# Antibody variants against a Kazal-like domain-containing protein

The target, from a Crocinitomicaceae bacterium: MKVLKSTLLGIATLIGIVSSCDKQKNNCVDTPTANSANCIDSTLIDLTGACIEVYDPVCGCNGETYSNSCHATTYGGVTSYTNGECCD

The starting antibody Fv, numbered sequentially along each chain: VH: QVQLQQSGAELARPGASVKLSCKASGYTFTKYAISWVKQRTGQGLEWIGENNINPDIIYHNEKFRGKATLTADKSSSTAYVQLSSLTSEDSAVYFCARLDHISGWDYWGQGTLVTVSA VL: DVLMTQTPLSLPVSLGDQASISCRSSQSLQNRDGKNYLEWYLQKPGQSPKLLIYKASNRFSGVPDRFSGSGSGTDFTLKISRVEAEDLGVYYCFQQSYLPLTFGGGTKLEIK

Computed backbone of the complex, before any changes:
Amino acid sequence: MKVLKSTLLGIATLIGIVSSCDKQKNNCVDTPTANSANCIDSTLIDLTGACIEVYDPVCGCNGETYSNSCHATTYGGVTSYTNGECCD
Amino acid sequence: QVQLQQSGAELARPGASVKLSCKASGYTFTKYAISWVKQRTGQGLEWIGENNINPDIIYHNEKFRGKATLTADKSSSTAYVQLSSLTSEDSAVYFCARLDHISGWDYWGQGTLVTVSA
Amino acid sequence: DVLMTQTPLSLPVSLGDQASISCRSSQSLQNRDGKNYLEWYLQKPGQSPKLLIYKASNRFSGVPDRFSGSGSGTDFTLKISRVEAEDLGVYYCFQQSYLPLTFGGGTKLEIK
């Protein structure tokens, strides 16, 4: 495998990163700060726990959008979240 | 085994409040959510809201925000709905139902009749 | 709110007939995971509703195989291949994709 693709991707990645950082989705929210030392608390996770399946999104402190607050905590282990989708 | 036992019928006057209970048995209470559903006599079903129990998160039908308050007591495995400022429009049967993480409302309580009359 | 329209409102049948009930939603019930959170419930006279079908087509445990659900997006169907007396009552479709959660208006299955 030649390294030529890596060099070209490196240059394009820097340009692309700067360009994409200026775009912000309307009605999205900023990633919140974790309530604890770590954003993820594995003791919150219960993959067999029941959650409503509704789309009522929250943005977790890990920068991930979850379908709703129950999914963020019970399936994701997220310690803090803000209502709304994360900004990309 | 799984059972949701609801409290008995309520007769109330306009403007009063009532608190209905739904006692769960035969399963781990904190593993399931409890929804509340209203059915007026001879009419269809209307979702009031859901208490997730653990985590302690309430999902509201905005139509019932301020009318219906959902709570639970984990130590007694009991879910509650309090109906405030009662009117004749609140006369109905109120069901509790358990949400399963795979399917849906797999077990229902027997319903509690609330009658609001002057 | 997502409007759930059921047809027919009343469905008179003879025992042994096939029955078909339609549910149409005002917007797609297909969630981001590709699944349709559409459920069917039967309420027999004087009883609580009980779950028949979840995620559009999955039969709940203990539900006879004469019940089948189909459809996706906005159009869903419940079929009963051979109606029995115990199947009489009101059938409701129900969506869990959007707040508030909403039921269809019901379809009363009754004997001619």
């Amino acid at each position: 495998m030649k390294v030529l693709k890596s060099t070209l991707l490196g240059i394009a990645t820097l340009i692309g990163i700067v360009s994409s950082c200026d775009k912000q989705k309307n009605n999205c929210v900023d990633t919140p700060t974790a309530n604890s030392a770590n954003c993820i608390d594995s003791t919150l996770i219960d993959l067999t726990g029941a959650c409503i399946e509704v789309y009522d999104p929250v943005c977790g402190c890990n920068g991930e959008t979850y379908s709703n607050s129950c999914h963020a905590t019970t399936y994701g282990g997220v310690t803090s979240y803000t209502n709304g989708e994360c900004c990309d | 085994q799984v059972q949701l036992q609801q409290s008995g019928a309520e007769l109330a006057r306009p403007g009063a409040s009532v608190k209905l209970s739904c006692k769960a048995s035969g399963y781990t209470f904190t593993k399931y959510a409890i929804s509340w559903v209203k059915q007026r006599t001879g009419q269809g079903l209307e979702w009031i809201g859901e208490n997730n129990i653990n985590p302690d998160i309430i999902y509201h039908n905005e139509k019932f925000r301020g009318k219906a308050t959902l709570t639970a007591d984990k130590s007694s495995s009991t879910a509650y709905v309090q109906l405030s400022s009662l009117t004749s429009e609140d006369s109905a049967v109120y069901f509790c139902a358990r949400l399963d993480h795979i399917s849906g409302w797999d077990y229902w309580g027997q319903g509690t009749l609330v009658t609001v009359s002057a | 709110d997502v409007l759930m329209t059921q047809t027919p409102l009343s469905l008179p049948v003879s025992l042994g007939d096939q029955a078909s009930i339609s549910c149409r939603s005002s917007q797609s019930l297909q969630n981001r995971d590709g699944k349709n959170y559409l459920e069917w419930y039967l309420q027999k006279p004087g009883q609580s509703p009980k779950l028949l079908i979840y995620k559009a087509s999955n039969r709940f445990s203990g539900v006879p195989d004469r019940f089948s659900g189909s459809g996706s997006g906005t159009d869903f169907t419940l079929k009963i291949s051979r109606v029995e007396a115990e199947d009489l009552g009101v059938y409701y479709c129900f969506q869990q994709s959007y707040l508030p959660l909403t039921f269809g208006g019901g379809t009363k299955l009754e004997i001619k």

All structures and binding effects here are computed, not measured.

## Heavy-chain H101L, light-chain L99K

Q: Heavy-chain His101 hydrogen-bonds to the backbone of target Thr48, and light-chain Leu99 rests on target Val54 and Asp56. Would H101L/L99K be expected to bind better or worse than the parent, the best design so far?

A: Far worse, by prediction, with no reliable pose. Leucine cannot make histidine's hydrogen bond, and lysine may crowd a charge against Val54; either could be responsible.

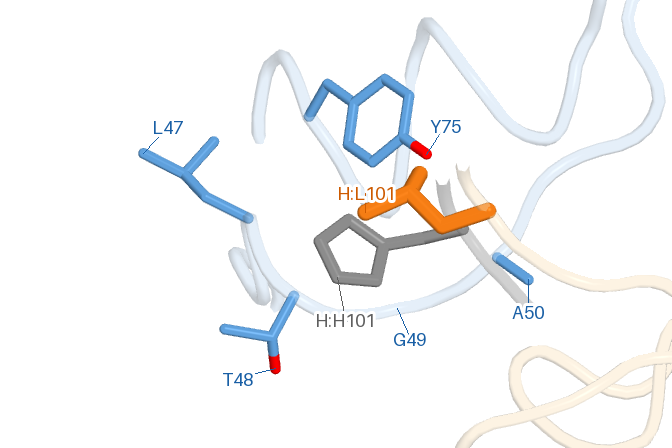
Heavy-chain H101L near target Thr48 and Ala50, with the old side chain gray, the new one orange and target residues blue. The close-ups each come from a single predicted structure, whose polar contacts are dashed; the text counts only contacts that most of the models share.

## Heavy-chain K31N/D100S

Q: Lys31 forms a salt bridge with target Asp46 and hydrogen-bonds to Thr48 and Ala50, while Asp100 grazes target Ala50. Is predicted binding stronger or weaker with K31N/D100S?

A: Weaker, in the model. Short, neutral Asn31 only brushes the target, and Ser100 remains marginal. The lost salt bridge is a likely cause.

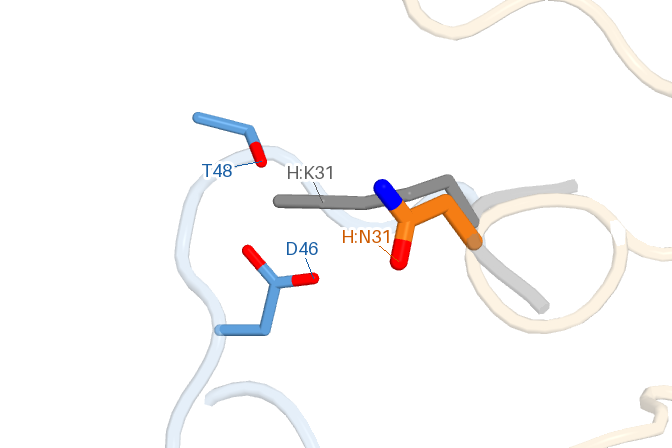
Heavy-chain K31N beside target Asp46 and Thr48.

## Heavy-chain N52D/D100A, light-chain Q96S

Q: Heavy-chain Asn52 touches target Cys70, and Asp100 skims Ala50. Light-chain Gln96 lies against target Ile52 and Glu53, hydrogen-bonding to the Glu53 and Val54 backbone. Is N52D/D100A/Q96S likely to reinforce the interaction?

A: No, it is predicted to undermine it. The mutated heavy-chain positions keep their contacts, but Ser96 loses the hydrogen bonds and most of the packing, suggesting that serine is too short.

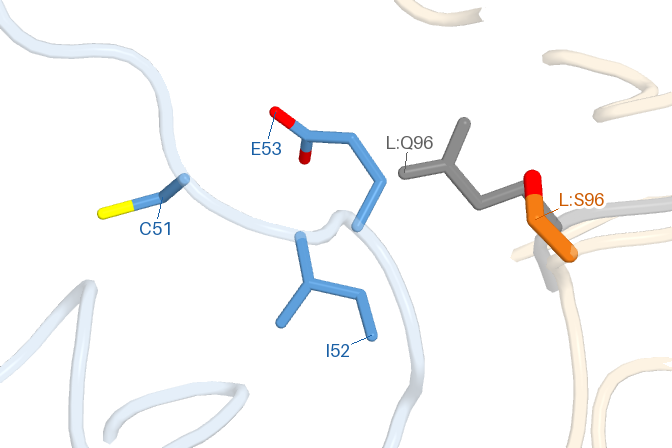
Light-chain Q96S beside target Ile52 and Glu53.

## Heavy-chain E50I/Y59I, light-chain R32I

Q: Heavy-chain Glu50 and Tyr59 touch target Ile52, and Tyr59 hydrogen-bonds to target Asn68, Ser69 and Cys70. Light-chain Arg32 hydrogen-bonds to target Tyr55. Would one expect poorer binding from E50I/Y59I/R32I?

A: Yes, weaker binding is predicted, and the pose is uncertain. Isoleucine removes polar groups at all three sites, but their effects cannot be separated.

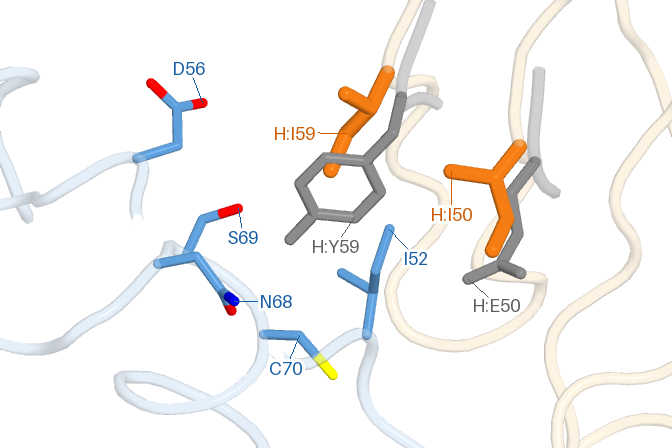
Heavy-chain E50I/Y59I near target Ile52, Asn68, Ser69 and Cys70.

## Heavy-chain N54L/I57N, light-chain Y37N

Q: Heavy-chain Asn54 grazes target Thr74, heavy-chain Ile57 leans on target Ser69, and light-chain Tyr37 lies against target Glu53. Is N54L/I57N/Y37N positive, negative or null for predicted affinity?

A: Negative, most likely. Leu54 stays peripheral and Asn57 gains a hydrogen bond to Ser69, but Asn37 scarcely reaches Glu53. Light-chain Asn31 and Gln96 also lose their bonds to the Glu53 backbone, so the ring may help position that loop.

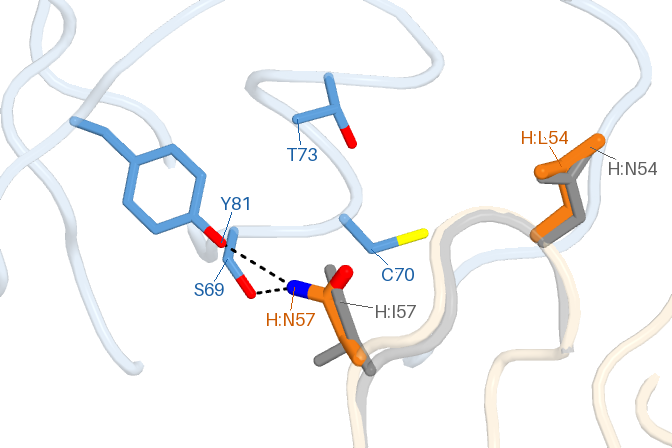
Heavy-chain N54L/I57N near target Ser69, Cys70 and Thr73.

## Heavy-chain I57V, light-chain L99Y/L101R

Q: Heavy-chain Ile57 contacts target Ser69. Light-chain Leu99 and Leu101 share target Val54, and also touch Asp56 and Ile52 respectively. Does I57V/L99Y/L101R hurt binding?

A: Yes, it is predicted to hurt greatly, and no dependable pose emerges. A bulky ring and a charge probably fit poorly against nonpolar Ile52 and Val54, though no mutation is isolated.

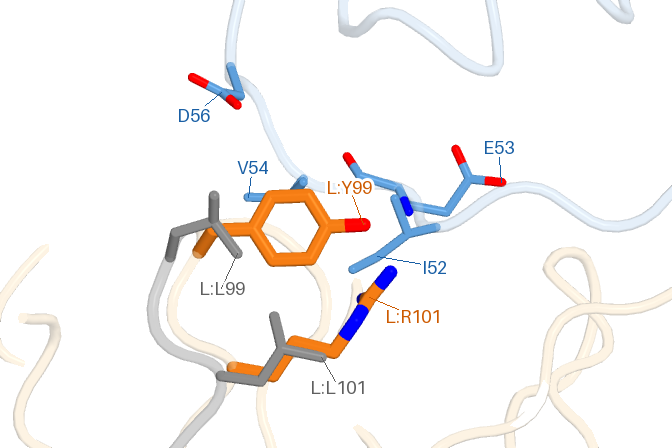
Light-chain L99Y/L101R, laid onto the parent's pose, near target Ile52, Val54 and Asp56.

## Heavy-chain N52L/Y59D/L99N

Q: Asn52 touches target Cys70, Tyr59 spans target Ile52 and Asn68 to Cys70, and Leu99 skims target Ala50 to Ile52. Would N52L/Y59D/L99N be expected to bind better or worse than the parent?

A: Far worse, according to the computation, which cannot place the antibody with confidence. Putting aspartate and asparagine beside nonpolar Ile52 may be costly, and Leu52 may contribute too.

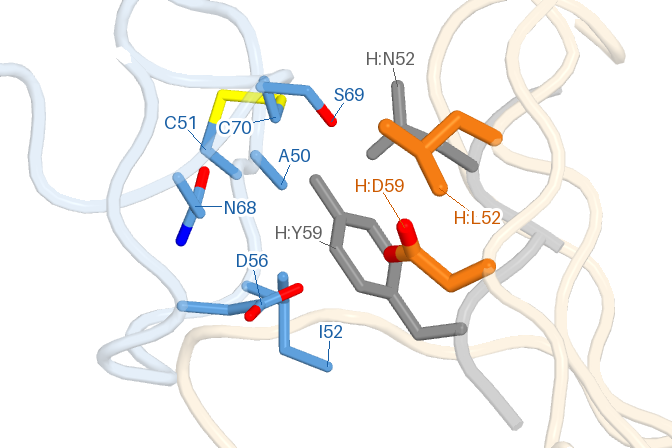
Heavy-chain N52L/Y59D near target Ile52, Asn68 and Cys70.

## Heavy-chain Y59F/L99F/D100S

Q: Tyr59 hydrogen-bonds to target Asn68, Ser69 and Cys70, while Leu99 and Asp100 sit loosely by target Ala50. Is modelled binding stronger or weaker with Y59F/L99F/D100S?

A: Neither; it is predicted to be about equal, and the parent stays. Phe59 loses the hydrogen bonds but adds target Val54 to its contacts, and Phe99 settles onto Ala50, Cys51 and Ile52. Extra packing may offset the loss.

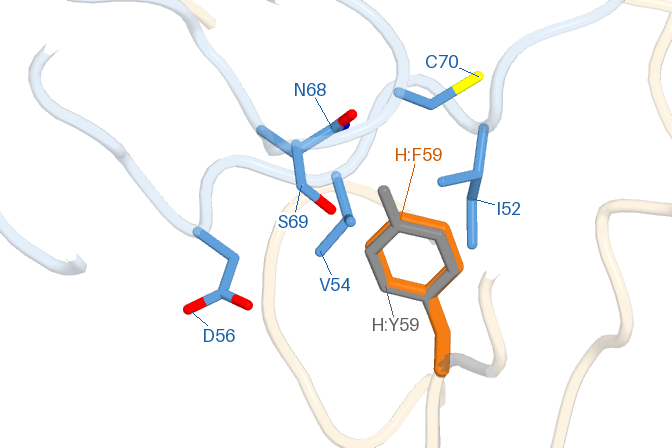
Heavy-chain Y59F near target Ile52, Val54, Asn68 and Cys70.

## Light-chain R32P/D33Y/S97T

Q: Arg32 packs against and hydrogen-bonds to target Tyr55, Ser97 bonds with it backbone to backbone, and Asp33 has no lasting contact. Is R32P/D33Y/S97T likely to reinforce the interaction?

A: Yes, it is predicted to, and this variant becomes the parent. Pro32 and Tyr33 both lie against Tyr55, while Thr97 keeps the backbone bond. Light-chain Tyr37 gains a hydrogen bond to target Glu53 as Asn31 loses its own. Surrounding Tyr55 with rings plausibly outweighs the arginine's bond.

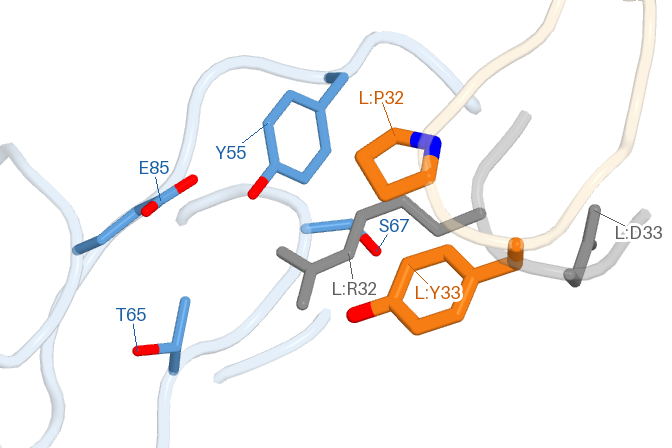
Light-chain R32P/D33Y beside target Tyr55.

## Heavy-chain N52D/I58T

Q: Asn52 now hydrogen-bonds to the backbone of target Ala50 and touches Cys70, while Ile58 makes no regular contact. Would one expect poorer binding from N52D/I58T?

A: Yes, weaker binding is predicted. Asp52 bonds to the backbone of target Ile52 instead and keeps Cys70, while Thr58 stays clear of the target. These contacts do not explain the decline.

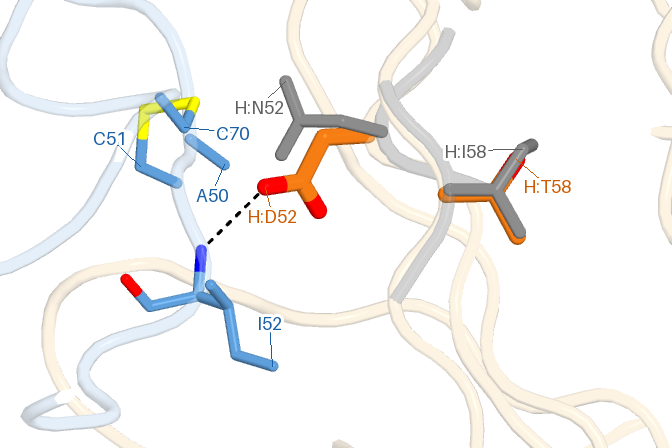
Heavy-chain N52D/I58T near target Ala50, Ile52 and Cys70.

## Heavy-chain A33G/N52D/S103G

Q: Ala33 grazes target Ala50, Asn52 contacts target Ala50 and Cys70, and Ser103 has no steady partner. Is A33G/N52D/S103G positive, negative or null for computed affinity?

A: Positive, most likely, and all three mutations are carried forward. Asp52 retains only Cys70, Gly103 brushes target Glu53, and heavy-chain Tyr59 reaches target Val54. Since N52D also appears in variants predicted to be weaker, its effect may depend on its neighbors, with the glycines perhaps providing room or flexibility.

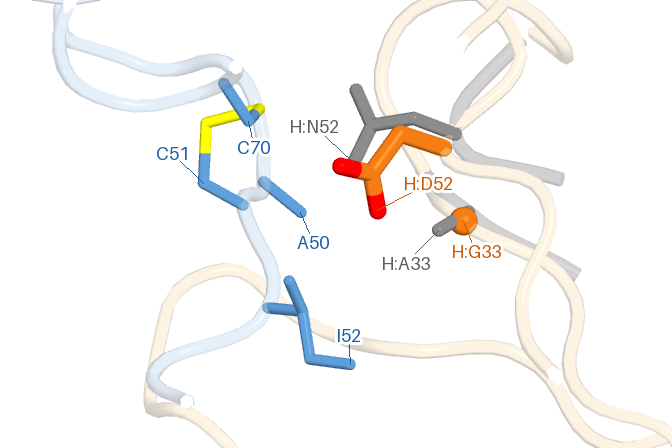
Heavy-chain A33G/N52D near target Ala50, Cys51, Ile52 and Cys70.

## Heavy-chain N54G/G104A

Q: Asn54 just reaches target Thr74, and Gly104 has no consistent contact. Does N54G/G104A hurt binding?

A: No, it is predicted to help, giving a new parent. Neither new residue engages the target, but heavy-chain Asp52 now nestles against target Cys51 and Ile52 and hydrogen-bonds to the Ile52 backbone. The benefit is probably indirect, through loop shape.

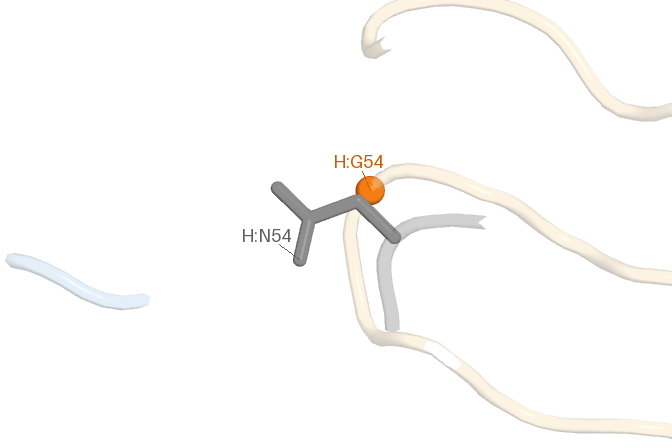
Heavy-chain N54G, with no target residue close enough to draw.

## Heavy-chain Y59T, light-chain Y98W

Q: Heavy-chain Tyr59 contacts target Ile52, Val54 and Asn68 to Cys70, and light-chain Tyr98 rests on target Tyr55. Would Y59T/Y98W be expected to bind better or worse than the parent?

A: Neither; the prediction is about the same, so the parent stays. Thr59 keeps only Ile52, and Trp98 remains on Tyr55. Either the larger ring compensates, or Tyr59 matters less than its contacts suggest.

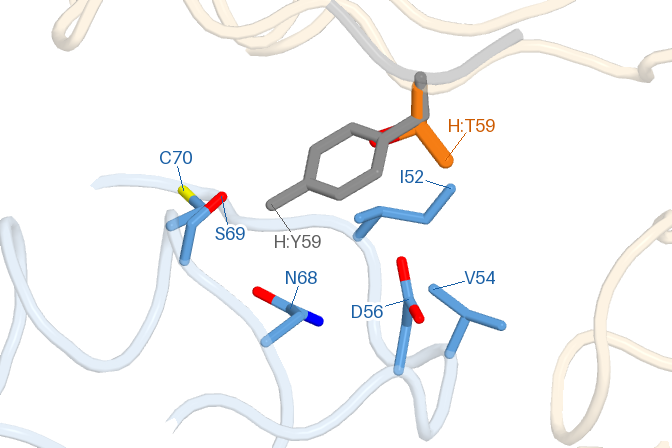
Heavy-chain Y59T near target Ile52, Val54, Asn68 and Cys70.

## Heavy-chain P55I/L99M, light-chain Q96V

Q: Heavy-chain Pro55 touches target Cys70, and heavy-chain Leu99 now covers target Ala50 to Ile52. Light-chain Gln96 hydrogen-bonds to the backbone of target Glu53 and Val54. Is predicted binding stronger or weaker with P55I/L99M/Q96V?

A: Weaker, as modelled. Ile55 keeps Cys70, but Met99 holds only Ile52, and heavy-chain Asp52 loses target Cys51 and Ile52. Small heavy-chain gains at target Thr48 and Ala50 do not make up for the losses. Val96, like serine before it, makes only glancing contact, suggesting that glutamine's reach and amide matter.

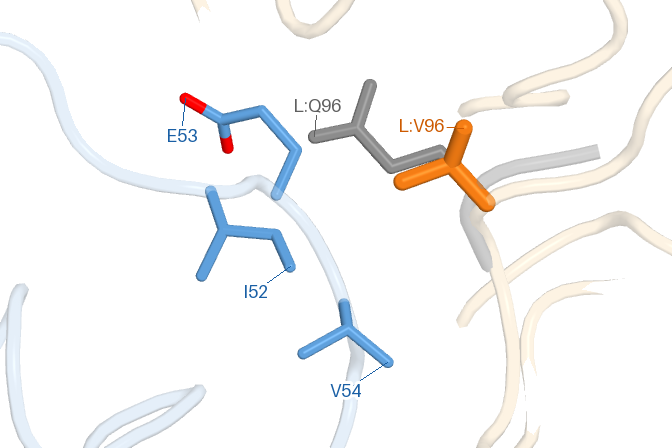
Light-chain Q96V beside target Ile52, Glu53 and Val54.

## Heavy-chain D52E/D100A

Q: Asp52 touches target Cys51, Ile52 and Cys70 and hydrogen-bonds to the Ile52 backbone, while Asp100 skims target Ala50. Is D52E/D100A likely to reinforce the interaction?

A: No, it is predicted to leave it much as it is, and the parent stays. Glu52 gives up Cys51 but keeps the backbone bond, so either acid appears to serve. Ala100 remains marginal.

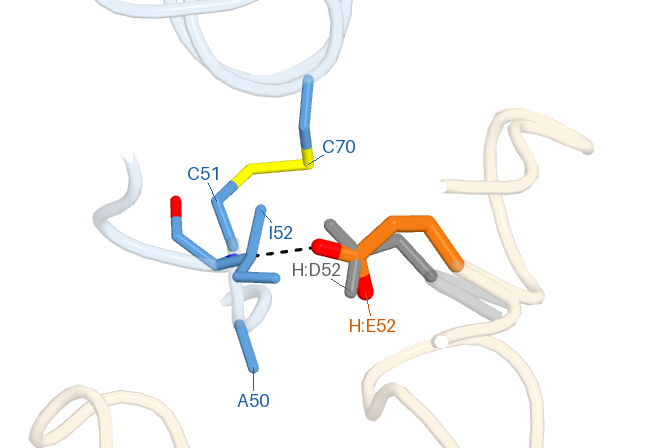
Heavy-chain D52E near target Cys51, Ile52 and Cys70.

## What this target wants

The best design combines heavy-chain A33G/N52D/N54G/S103G/G104A with light-chain R32P/D33Y/S97T. It has a confident modelled interface and is predicted to bind far better than the start.

Its sequence: VH: QVQLQQSGAELARPGASVKLSCKASGYTFTKYGISWVKQRTGQGLEWIGENDIGPDIIYHNEKFRGKATLTADKSSSTAYVQLSSLTSEDSAVYFCARLDHIGAWDYWGQGTLVTVSA VL: DVLMTQTPLSLPVSLGDQASISCRSSQSLQNPYGKNYLEWYLQKPGQSPKLLIYKASNRFSGVPDRFSGSGSGTDFTLKISRVEAEDLGVYYCFQQTYLPLTFGGGTKLEIK

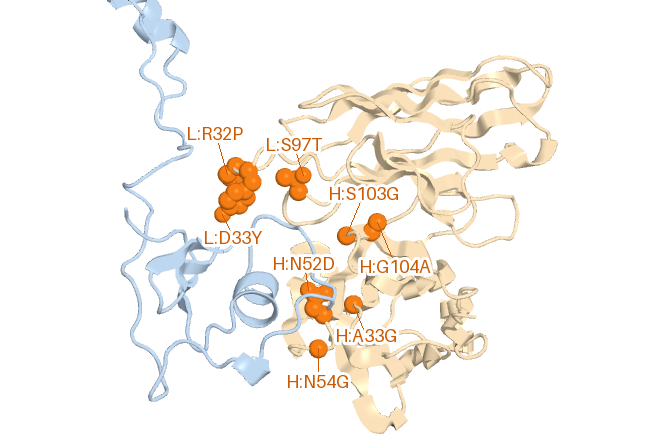
The final complex, with the target pale blue, the binder pale orange and the changed side chains as orange spheres.

The predictions favor a close fit along the target loop from Asp46 to Asp56, although the evidence comes from combined mutations. At one end, they favor heavy-chain Lys31 for its charge opposite Asp46, and His101 for packing and backbone hydrogen bonding around Leu47 to Ala50.

In the middle, target Ile52 and Val54 suit nonpolar partners: light-chain Leu99 and Leu101, and leucine or phenylalanine at heavy-chain 99. Target Glu53 pairs with the long polar side chains of light-chain Gln96 and Tyr37, and target Tyr55 with rings at light-chain 32, 33 and 98.

Heavy-chain 52 accommodates either acid once nearby positions 33 and 54 are glycine. Heavy-chain Tyr59 reaches target Asn68 to Cys70, yet variants carrying phenylalanine or threonine there hold level, and heavy-chain 100 appears tolerant.

The predictions argue against removing the charge at heavy-chain 31, shortening light-chain 37 or 96, or replacing the light-chain leucines around target Val54 with charged or bulkier residues.